The target is EBQ80_01025, a nucleoid-associated protein from Pseudomonadota. The site is largely helical, with methionines and other nonpolar side chains set among glutamines and lysines, and the binder is a three-helix miniprotein of 65 residues. Every structure here is computed, and every verdict on binding comes from a predicted score for the interface, with nothing measured.

Target sequence: MNNMFNMMKKAQEMQKNLQLAQTEIAQATFTGTAASGLVTITINGEHAIQTVDIKPQSVDITDLSLLADLVKIAYNDALQKAQTMAKQKMQAITGGLNIPGL

Starting binder: MSAEEEVREVLEEILRQSGGKSYKEKIREFLEKVYEKAAEAERRGDDESAFALRSLARAVEEVLS

Backbone model:
């Protein structure tokens, strides 16, 4: 059995899987919420904010520090989901290949 | 600190974190490690491992291009 040929196949399989995951993540949005949906933020796979939705009945304009906290919570919730997906994809693609030196 | 300043600080923190470790950055980190391992293999004279690791690096680079 040709070990060099087998390694080339594994490298091309990894390349294909990395590209597929990159395409999937580029098309994904990740939604974070705070206070049962009073603030909702979506981000893309590059962590850029796509939308911010703030329910107006939840805003106390005399206390904007609460709104600031809810925005931070919603963004960090979205960010955690995006990073979890990226971590899981990388682990599945790179951790399943037995490549010397890695 | 006023509430307006707190909101601005939160928004600025979000902008800083938006450049955090994305999937593309994780691919770049992996590529850097592959290059490091290839260089280590070259230094120890393990040409078979060095060739395999450089071939993997080229495949990963195509994903980023």
């Amino acid at each position: 059995m040709n070990n060099m040929f087998n390694m080339m196949k594994k490298a091309q399989e990894m390349q294909k899987n990395l590209q597929l995951a990159q395409t999937e993540i580029a098309q994904a949005t990740f939604t974070g919420t705070a206070a049962s949906g009073l603030v909702t933020i979506t981000i893309n796979g590059e962590h850029a904010i796509q939308t911010v939705d703030i329910k107006p009945q939840s805003v106390d304009i005399t206390d904007l520090s609460l709104l600031a906290d809810l925005v931070k919570i919603a963004y960090n919730d979205a960010l955690q989901k995006a990073q979890t997906m990226a971590k899981q994809k990388m682990q599945a693609i790179t951790g399943g290949l037995n490549i010397p030196g890695l | 600190m006023s509430a307006e300043e707190e909101v601005r600080e939160v928004l600025e923190e979000i902008l800083r974190q938006s450049g955090g470790k994305s999937y593309k950055e994780k691919i770049r980190e992996f590529l850097e490690k592959v290059y490091e391992k290839a260089a280590e293999a070259e230094r120890r004279g393990d040409d078979e491992s060095a060739f395999a690791l450089r071939s993997l690096a080229r495949a990963v680079e195509e994903v980023l291009s």

The starting binder serves as the baseline until a mutant outranks it and takes its place. All other mutants are set aside with their swaps.

We begin with Tyr23Arg, in the binder's second helix. The tyrosine lies against the target's Ala21, Gln22, Ile25, Ala86 and Met90 and hydrogen-bonds to the backbone of Leu18. The mutant ranks worse, and its position on the target is uncertain. A flexible, charged chain is probably a poor substitute for a ring in this mostly nonpolar pocket.

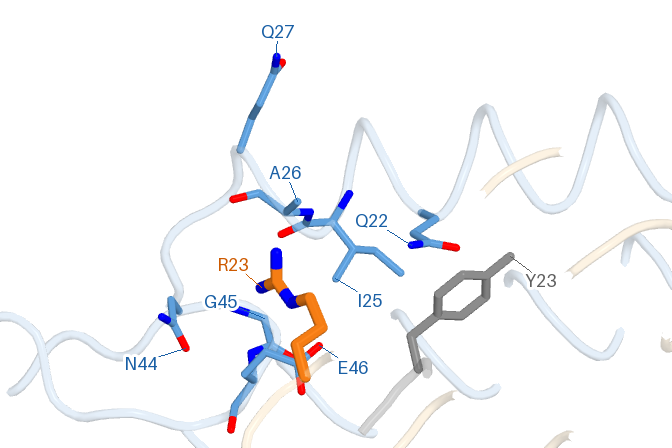
Tyr23Arg laid onto the baseline's pose near the target's Gln22, Ile25 and Glu46, with the old side chain gray, the new one orange and target residues blue. Only one of the repeated predictions is pictured each time, with dashes for its possible hydrogen bonds; the text goes by what most predictions agree on, which may be fewer bonds.

Ser22Thr alters the binder loop just before that helix, where the serine only grazes the target's Gly45 and His47. The result is a predicted gain, and this becomes the baseline. Threonine rests against the target's Glu46 and His47, its extra methyl group plausibly filling a small gap.

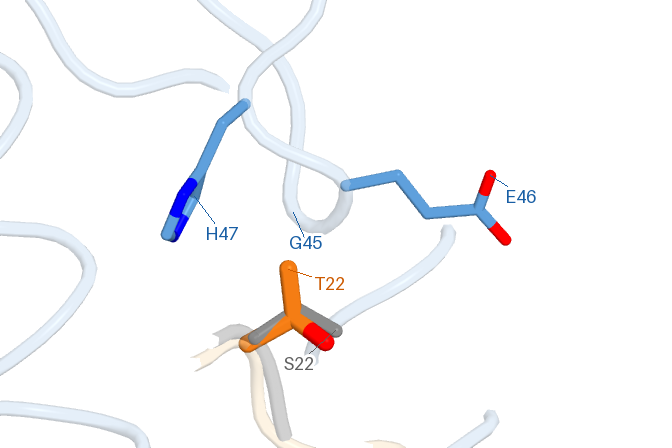
Ser22Thr beside the target's Gly45, Glu46 and His47.

Phe51Tyr and Leu56Glu come together in the third helix. The phenylalanine touches the target's Met4, and the leucine its Ala11 and Ile99. Predicted affinity is far lower, and no reliable pose emerges. Burying a carboxylate where leucine sat is a likely cost, though the added hydroxyl may contribute.

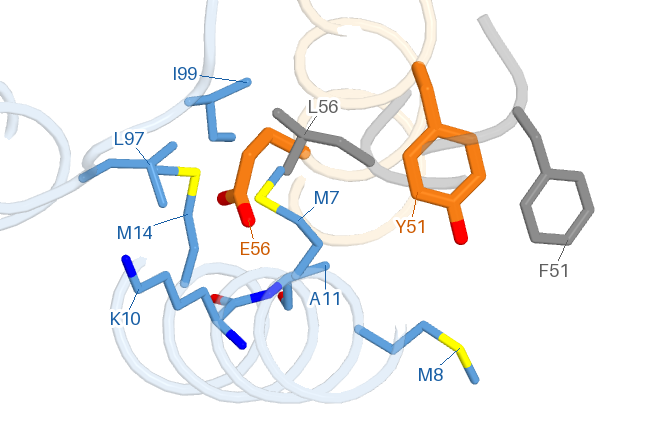
Phe51Tyr and Leu56Glu laid onto the baseline's pose, near the target's Met7, Ala11 and Ile99.

Ile27Gln replaces a second-helix residue that leans on the target's Leu18. This mutant scores below the baseline and cannot be placed with confidence. An amide facing leucine presumably gives up water without finding a hydrogen-bond partner.

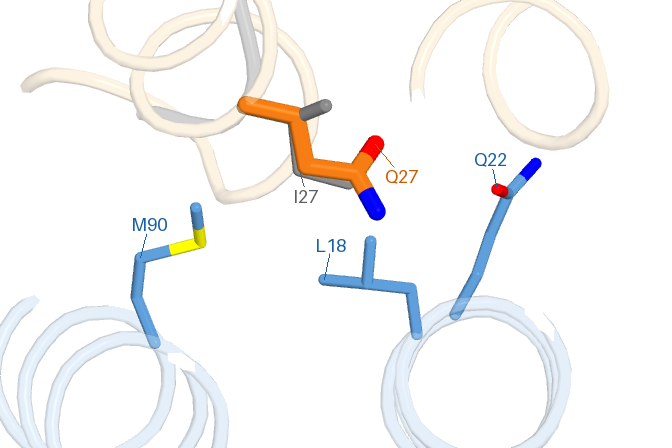
Ile27Gln with the target's Leu18, Gln22 and Met90.

In the first helix, Leu15Ile changes a residue with no consistent target contact. The ranking is essentially unchanged. Isoleucine reaches the target's Ile49 and Tyr75, and the binder's Val7 and Leu11 pick up contacts too, so more contact does not always improve the prediction.

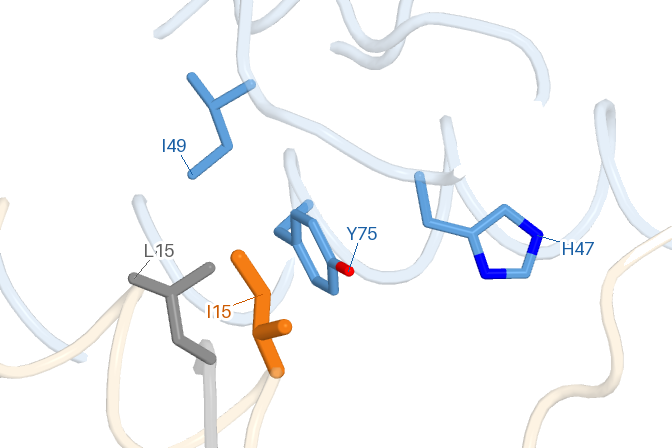
Leu15Ile near the target's His47, Ile49 and Tyr75.

Ala59Thr is paired with Val60Met in the third helix. The alanine sits against the target's Ala11 and Gln15, with a backbone hydrogen bond to the latter, while the valine meets Leu18. A large predicted loss follows, with no dependable pose. The hydroxyl may be poorly accommodated or the methionine too long, and the pair cannot tell us which.

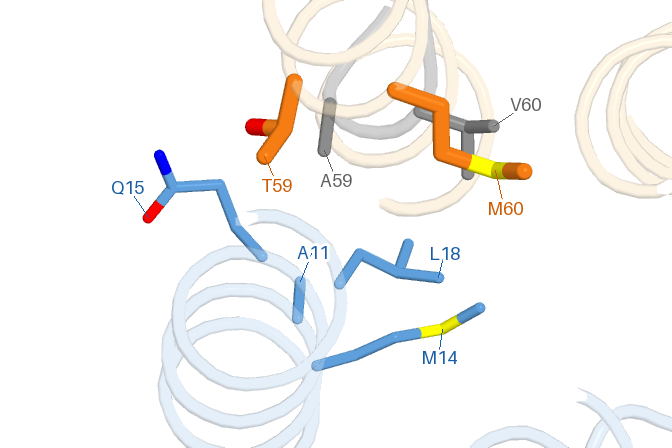
Ala59Thr and Val60Met facing the target's Ala11, Met14, Gln15 and Leu18.

Leu11Tyr puts a ring in the first helix, where leucine just brushes the target's Val71. The mutant scores level with the baseline. Tyrosine settles against the target's Ile49, apparently finding room but no advantage.

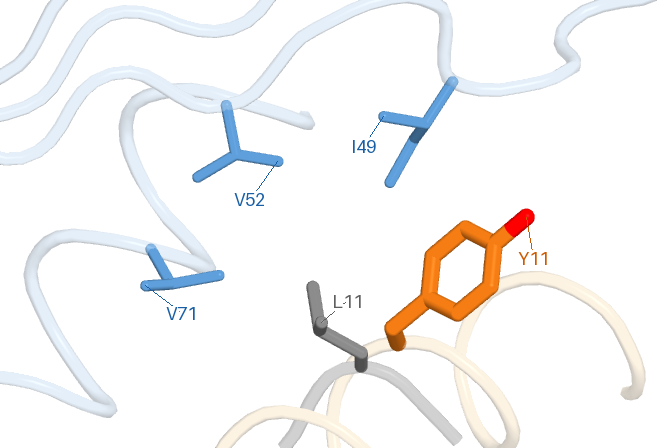
Leu11Tyr among the target's Ile49, Val52 and Val71.

Phe30Ile and Phe51Trp change two binder rings at once. Phe30, in the second helix, covers the target's Met14, Met90 and Thr94, and Phe51 contacts its Met4. The pair ranks worse and leaves the pose in doubt. Isoleucine may be too short to span that patch, although the bulkier tryptophan could also be responsible.

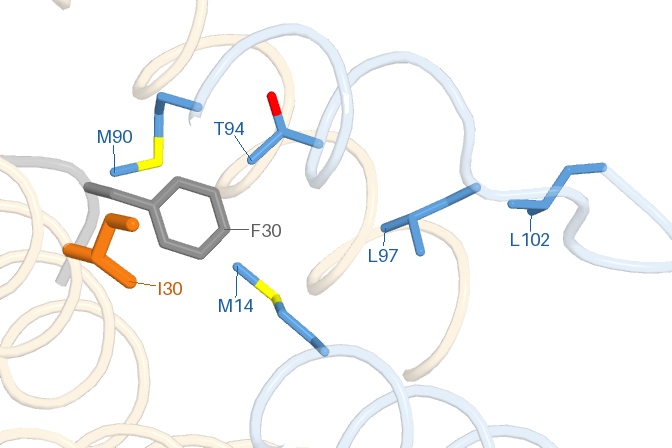
Phe30Ile with the target's Met14, Met90 and Thr94.

Glu13Asp shortens a first-helix residue that forms a salt bridge with the target's Lys72, while Tyr23Asn removes the ring from the pocket by the target's Ile25 and Met90. The mutant scores far below the baseline, without a trustworthy pose. Asparagine would leave that pocket underfilled and more polar, which fits the arginine result, but a weakened salt bridge may add to the loss.

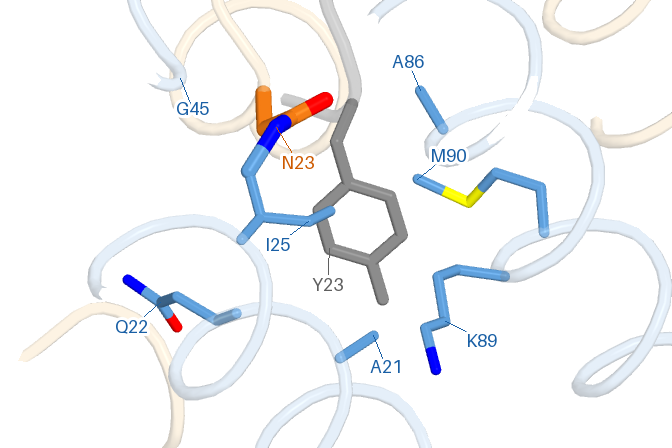
Tyr23Asn near the target's Ala21, Ile25, Ala86 and Met90.

Ile27Met revisits the binder position facing the target's Leu18. Predicted affinity stays about the same. Methionine touches the target's Leu18 and Met90, and the third helix gains some contacts while its Val60 leaves Leu18. Taken with the glutamine result, this suggests that nonpolar character matters more here than exact shape.

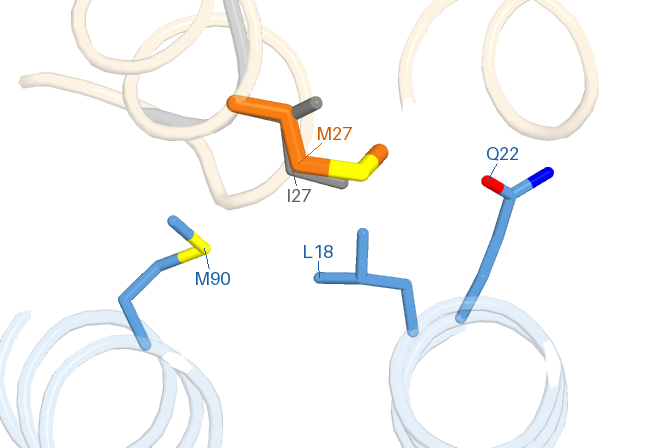
Ile27Met beside the target's Leu18, Gln22 and Met90.

Gly20Glu, in the binder's loop, is combined with Lys24Asn in the second helix. The glycine skims the target's His47, Leu79 and Gln83, and the lysine its Gln22 and Glu46. There is no appreciable change in rank. Glutamate lies against the target's Leu79 and Gln83 and asparagine hydrogen-bonds to its Gln22, but exposed polar contacts may do little more than replace water.

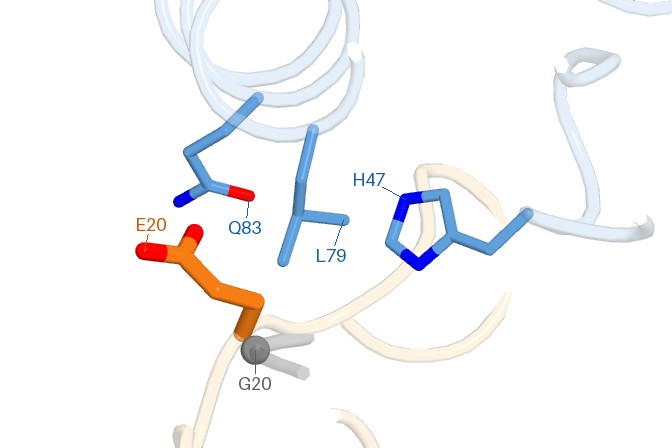
Gly20Glu near the target's His47, Leu79 and Gln83.

Ile14Val trims a first-helix side chain resting on the target's Val71, Lys72 and Tyr75. It scores on a par with the baseline. Valine keeps the same neighbors, so the missing carbon seems dispensable.

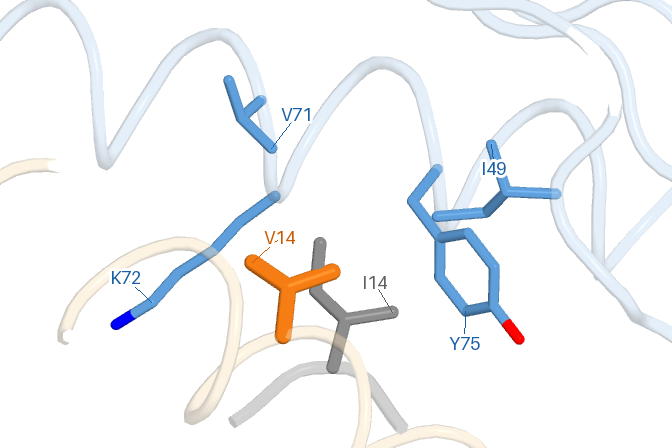
Ile14Val against the target's Val71, Lys72 and Tyr75.

Next come Lys37Arg, in the second helix, and Val63Ala, in the third. The lysine lies along the target's Gly101 and Leu102, and the valine against its Gln15 and Leu18. Predicted affinity is lower and the pose unreliable. Arginine keeps the charge, so lost packing at binder position 63 is the simpler explanation, though neither swap is tested alone.

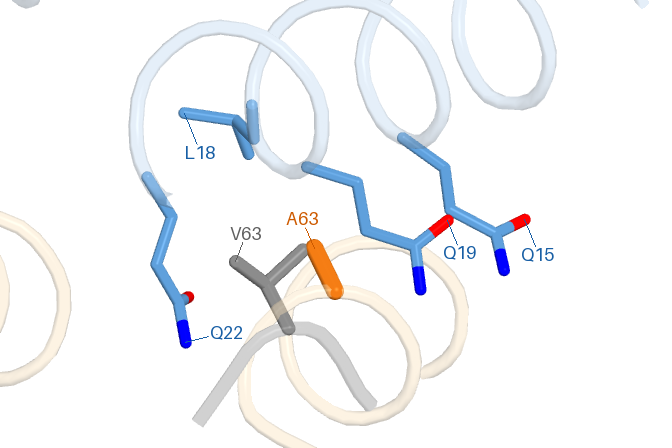
Val63Ala facing the target's Gln15, Leu18, Gln19 and Gln22.

Tyr23Phe removes the hydroxyl from the ring that hydrogen-bonds to the target's Leu18 backbone, and Lys24Arg replaces its neighbor, which is only in light contact with the target's Gln22 and Glu46. This mutant ranks better, and both swaps enter the baseline. Phenylalanine retains the pocket contacts and also packs against the target's Leu18 and Lys89, while arginine merely grazes Gln22. The binder's Phe30 loses touch with the target's Met90. The pocket appears to value the ring over the hydrogen bond, though the gain belongs to the pair.

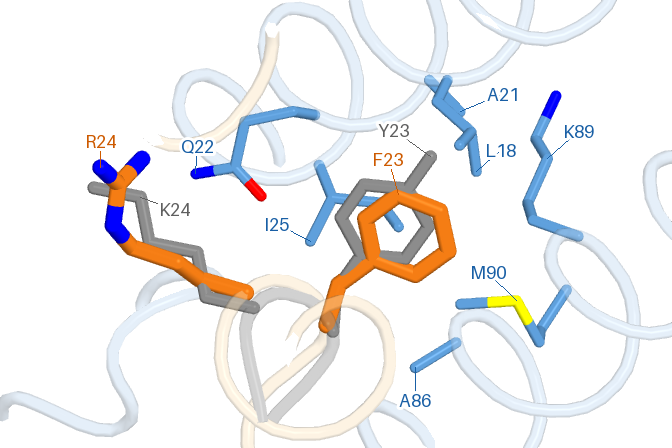
Tyr23Phe and Lys24Arg with the target's Leu18, Gln22, Ile25, Lys89 and Met90.

Lys26Met and Glu29Asp both fall in the second helix. The lysine lies on the target's Ala86 and Lys87, whereas the glutamate has no lasting contact. Together they score above the baseline and are carried forward. Methionine keeps those neighbors and adds the target's Met90, aspartate stays clear, and the binder's Gly20 loses a backbone hydrogen bond to the target's His47. Replacing a positive charge beside Lys87 with a nonpolar chain plausibly helps, but that effect is not isolated.

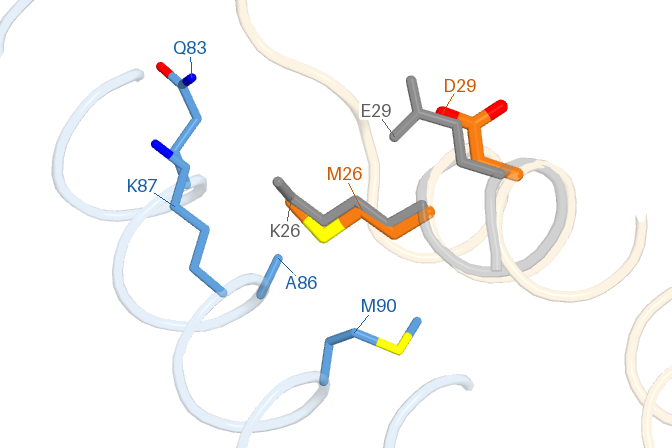
Lys26Met and Glu29Asp, with the target's Ala86, Lys87 and Met90.

Glu48Gln neutralizes a third-helix residue that scarcely reaches the target's Met4. Predicted affinity holds steady. Glutamine is just as peripheral, so charge here seems to matter little.

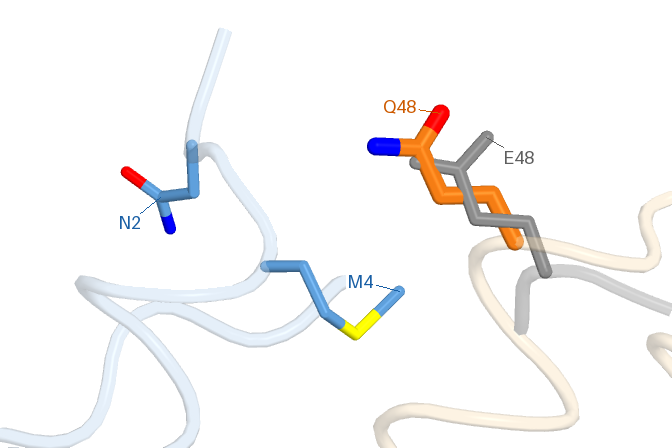
Glu48Gln near the target's Asn2 and Met4.

Ala3Ile changes a first-helix residue now only glancing off the target's Leu64, and Phe51Met replaces the ring on the target's Met4. The mutant ranks alongside the baseline. Methionine still meets Met4, and isoleucine finds no stable partner. The pose shifts, and the first helix loses contacts with the target's Leu67, Ala68 and Val71, hinting that these contribute little.

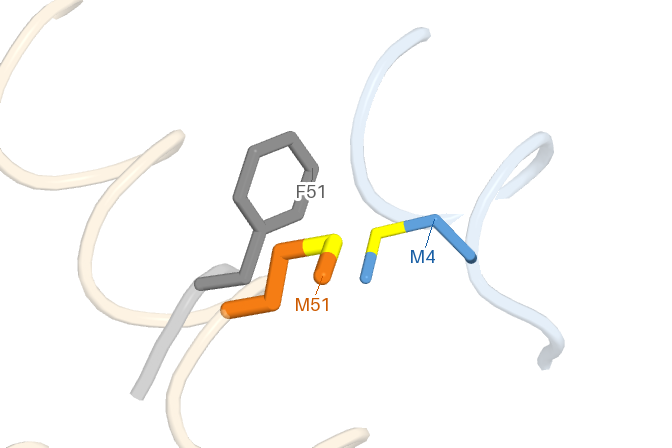
Phe51Met beside the target's Met4.

Ala52Glu and Ala59Ile enlarge two third-helix alanines, the first touching the target's Met7 and the second its Ala11 and Gln15. They bring a predicted gain and join the baseline. Glutamate contacts the target's Met4, and isoleucine spreads over its Met8, Ala11, Gln12 and Gln15. The pose moves as well: the first helix leaves the target's Leu67, Ala68 and Val71, the binder's Leu11 and Leu15 meet the target's Thr94 and Met90 respectively, and its Glu4 forms a salt bridge with the target's Lys10. Either swap, or the rearrangement, could explain the gain. Since isoleucine fits, size alone at position 59 is unlikely to explain the earlier loss with Ala59Thr and Val60Met.

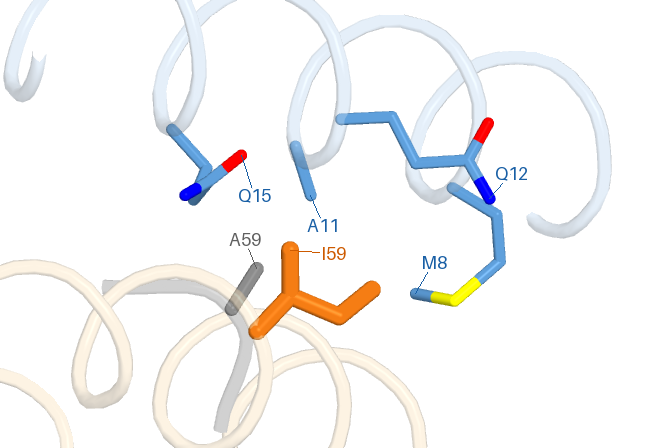
Ala59Ile with the target's Met8, Ala11, Gln12 and Gln15.

Gly19Glu adds a side chain to the binder's loop, where glycine makes only slight contact with the target's Gln83. Predicted affinity is higher, making this the baseline. The glutamate forms a salt bridge with the target's Lys87, which probably outweighs the contact lost between the binder's Met26 and the target's Ala86.

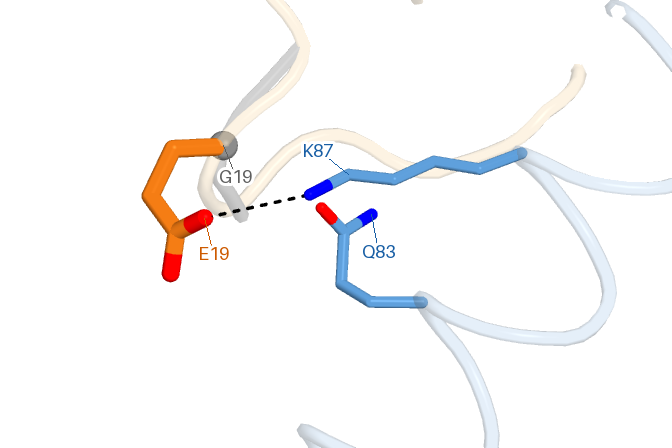
Gly19Glu with the target's Gln83 and Lys87.

That mutant is the best design overall. It ranks far better than the start, has a confidently predicted interface, and carries Gly19Glu, Ser22Thr, Tyr23Phe, Lys24Arg, Lys26Met, Glu29Asp, Ala52Glu and Ala59Ile.

Final binder: MSAEEEVREVLEEILRQSEGKTFREMIRDFLEKVYEKAAEAERRGDDESAFELRSLARIVEEVLS

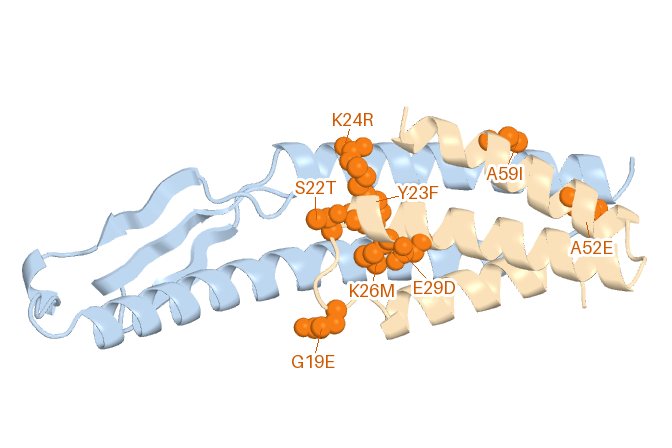
The whole final complex, with the target pale blue, the binder pale orange and side chains that differ from the start as orange spheres.

The predictions favor a nonpolar core built around an aromatic ring at binder position 23, in the pocket lined by the target's Leu18, Ala21, Ile25, Ala86 and Met90. Around it, the best design has methionine at 26 against the target's Met90, isoleucine at 27 against Leu18, and phenylalanine at 30 against Met14. The binder's Leu56, Ile59, Val60 and Val63 follow the target's helix from Met7 to Gln19, while its Leu11 and Leu15 cover the stretch from Met90 to Leu97. Several of these preferences rest on paired swaps or on the modelled structure alone.

At the rim, the predictions favor threonine at binder position 22 against the target's Glu46 and His47, and glutamate at 19 opposite its Lys87, each supported by a single swap. The final model also pairs the binder's Glu4 and Arg24 with the target's Lys10 and Glu46 respectively. They argue against replacing the ring at 23 with a charged or small polar side chain, or putting an amide at 27. Less certainly, they disfavor a charge at 56, smaller side chains at 30 and 63, and threonine at 59 combined with methionine at 60.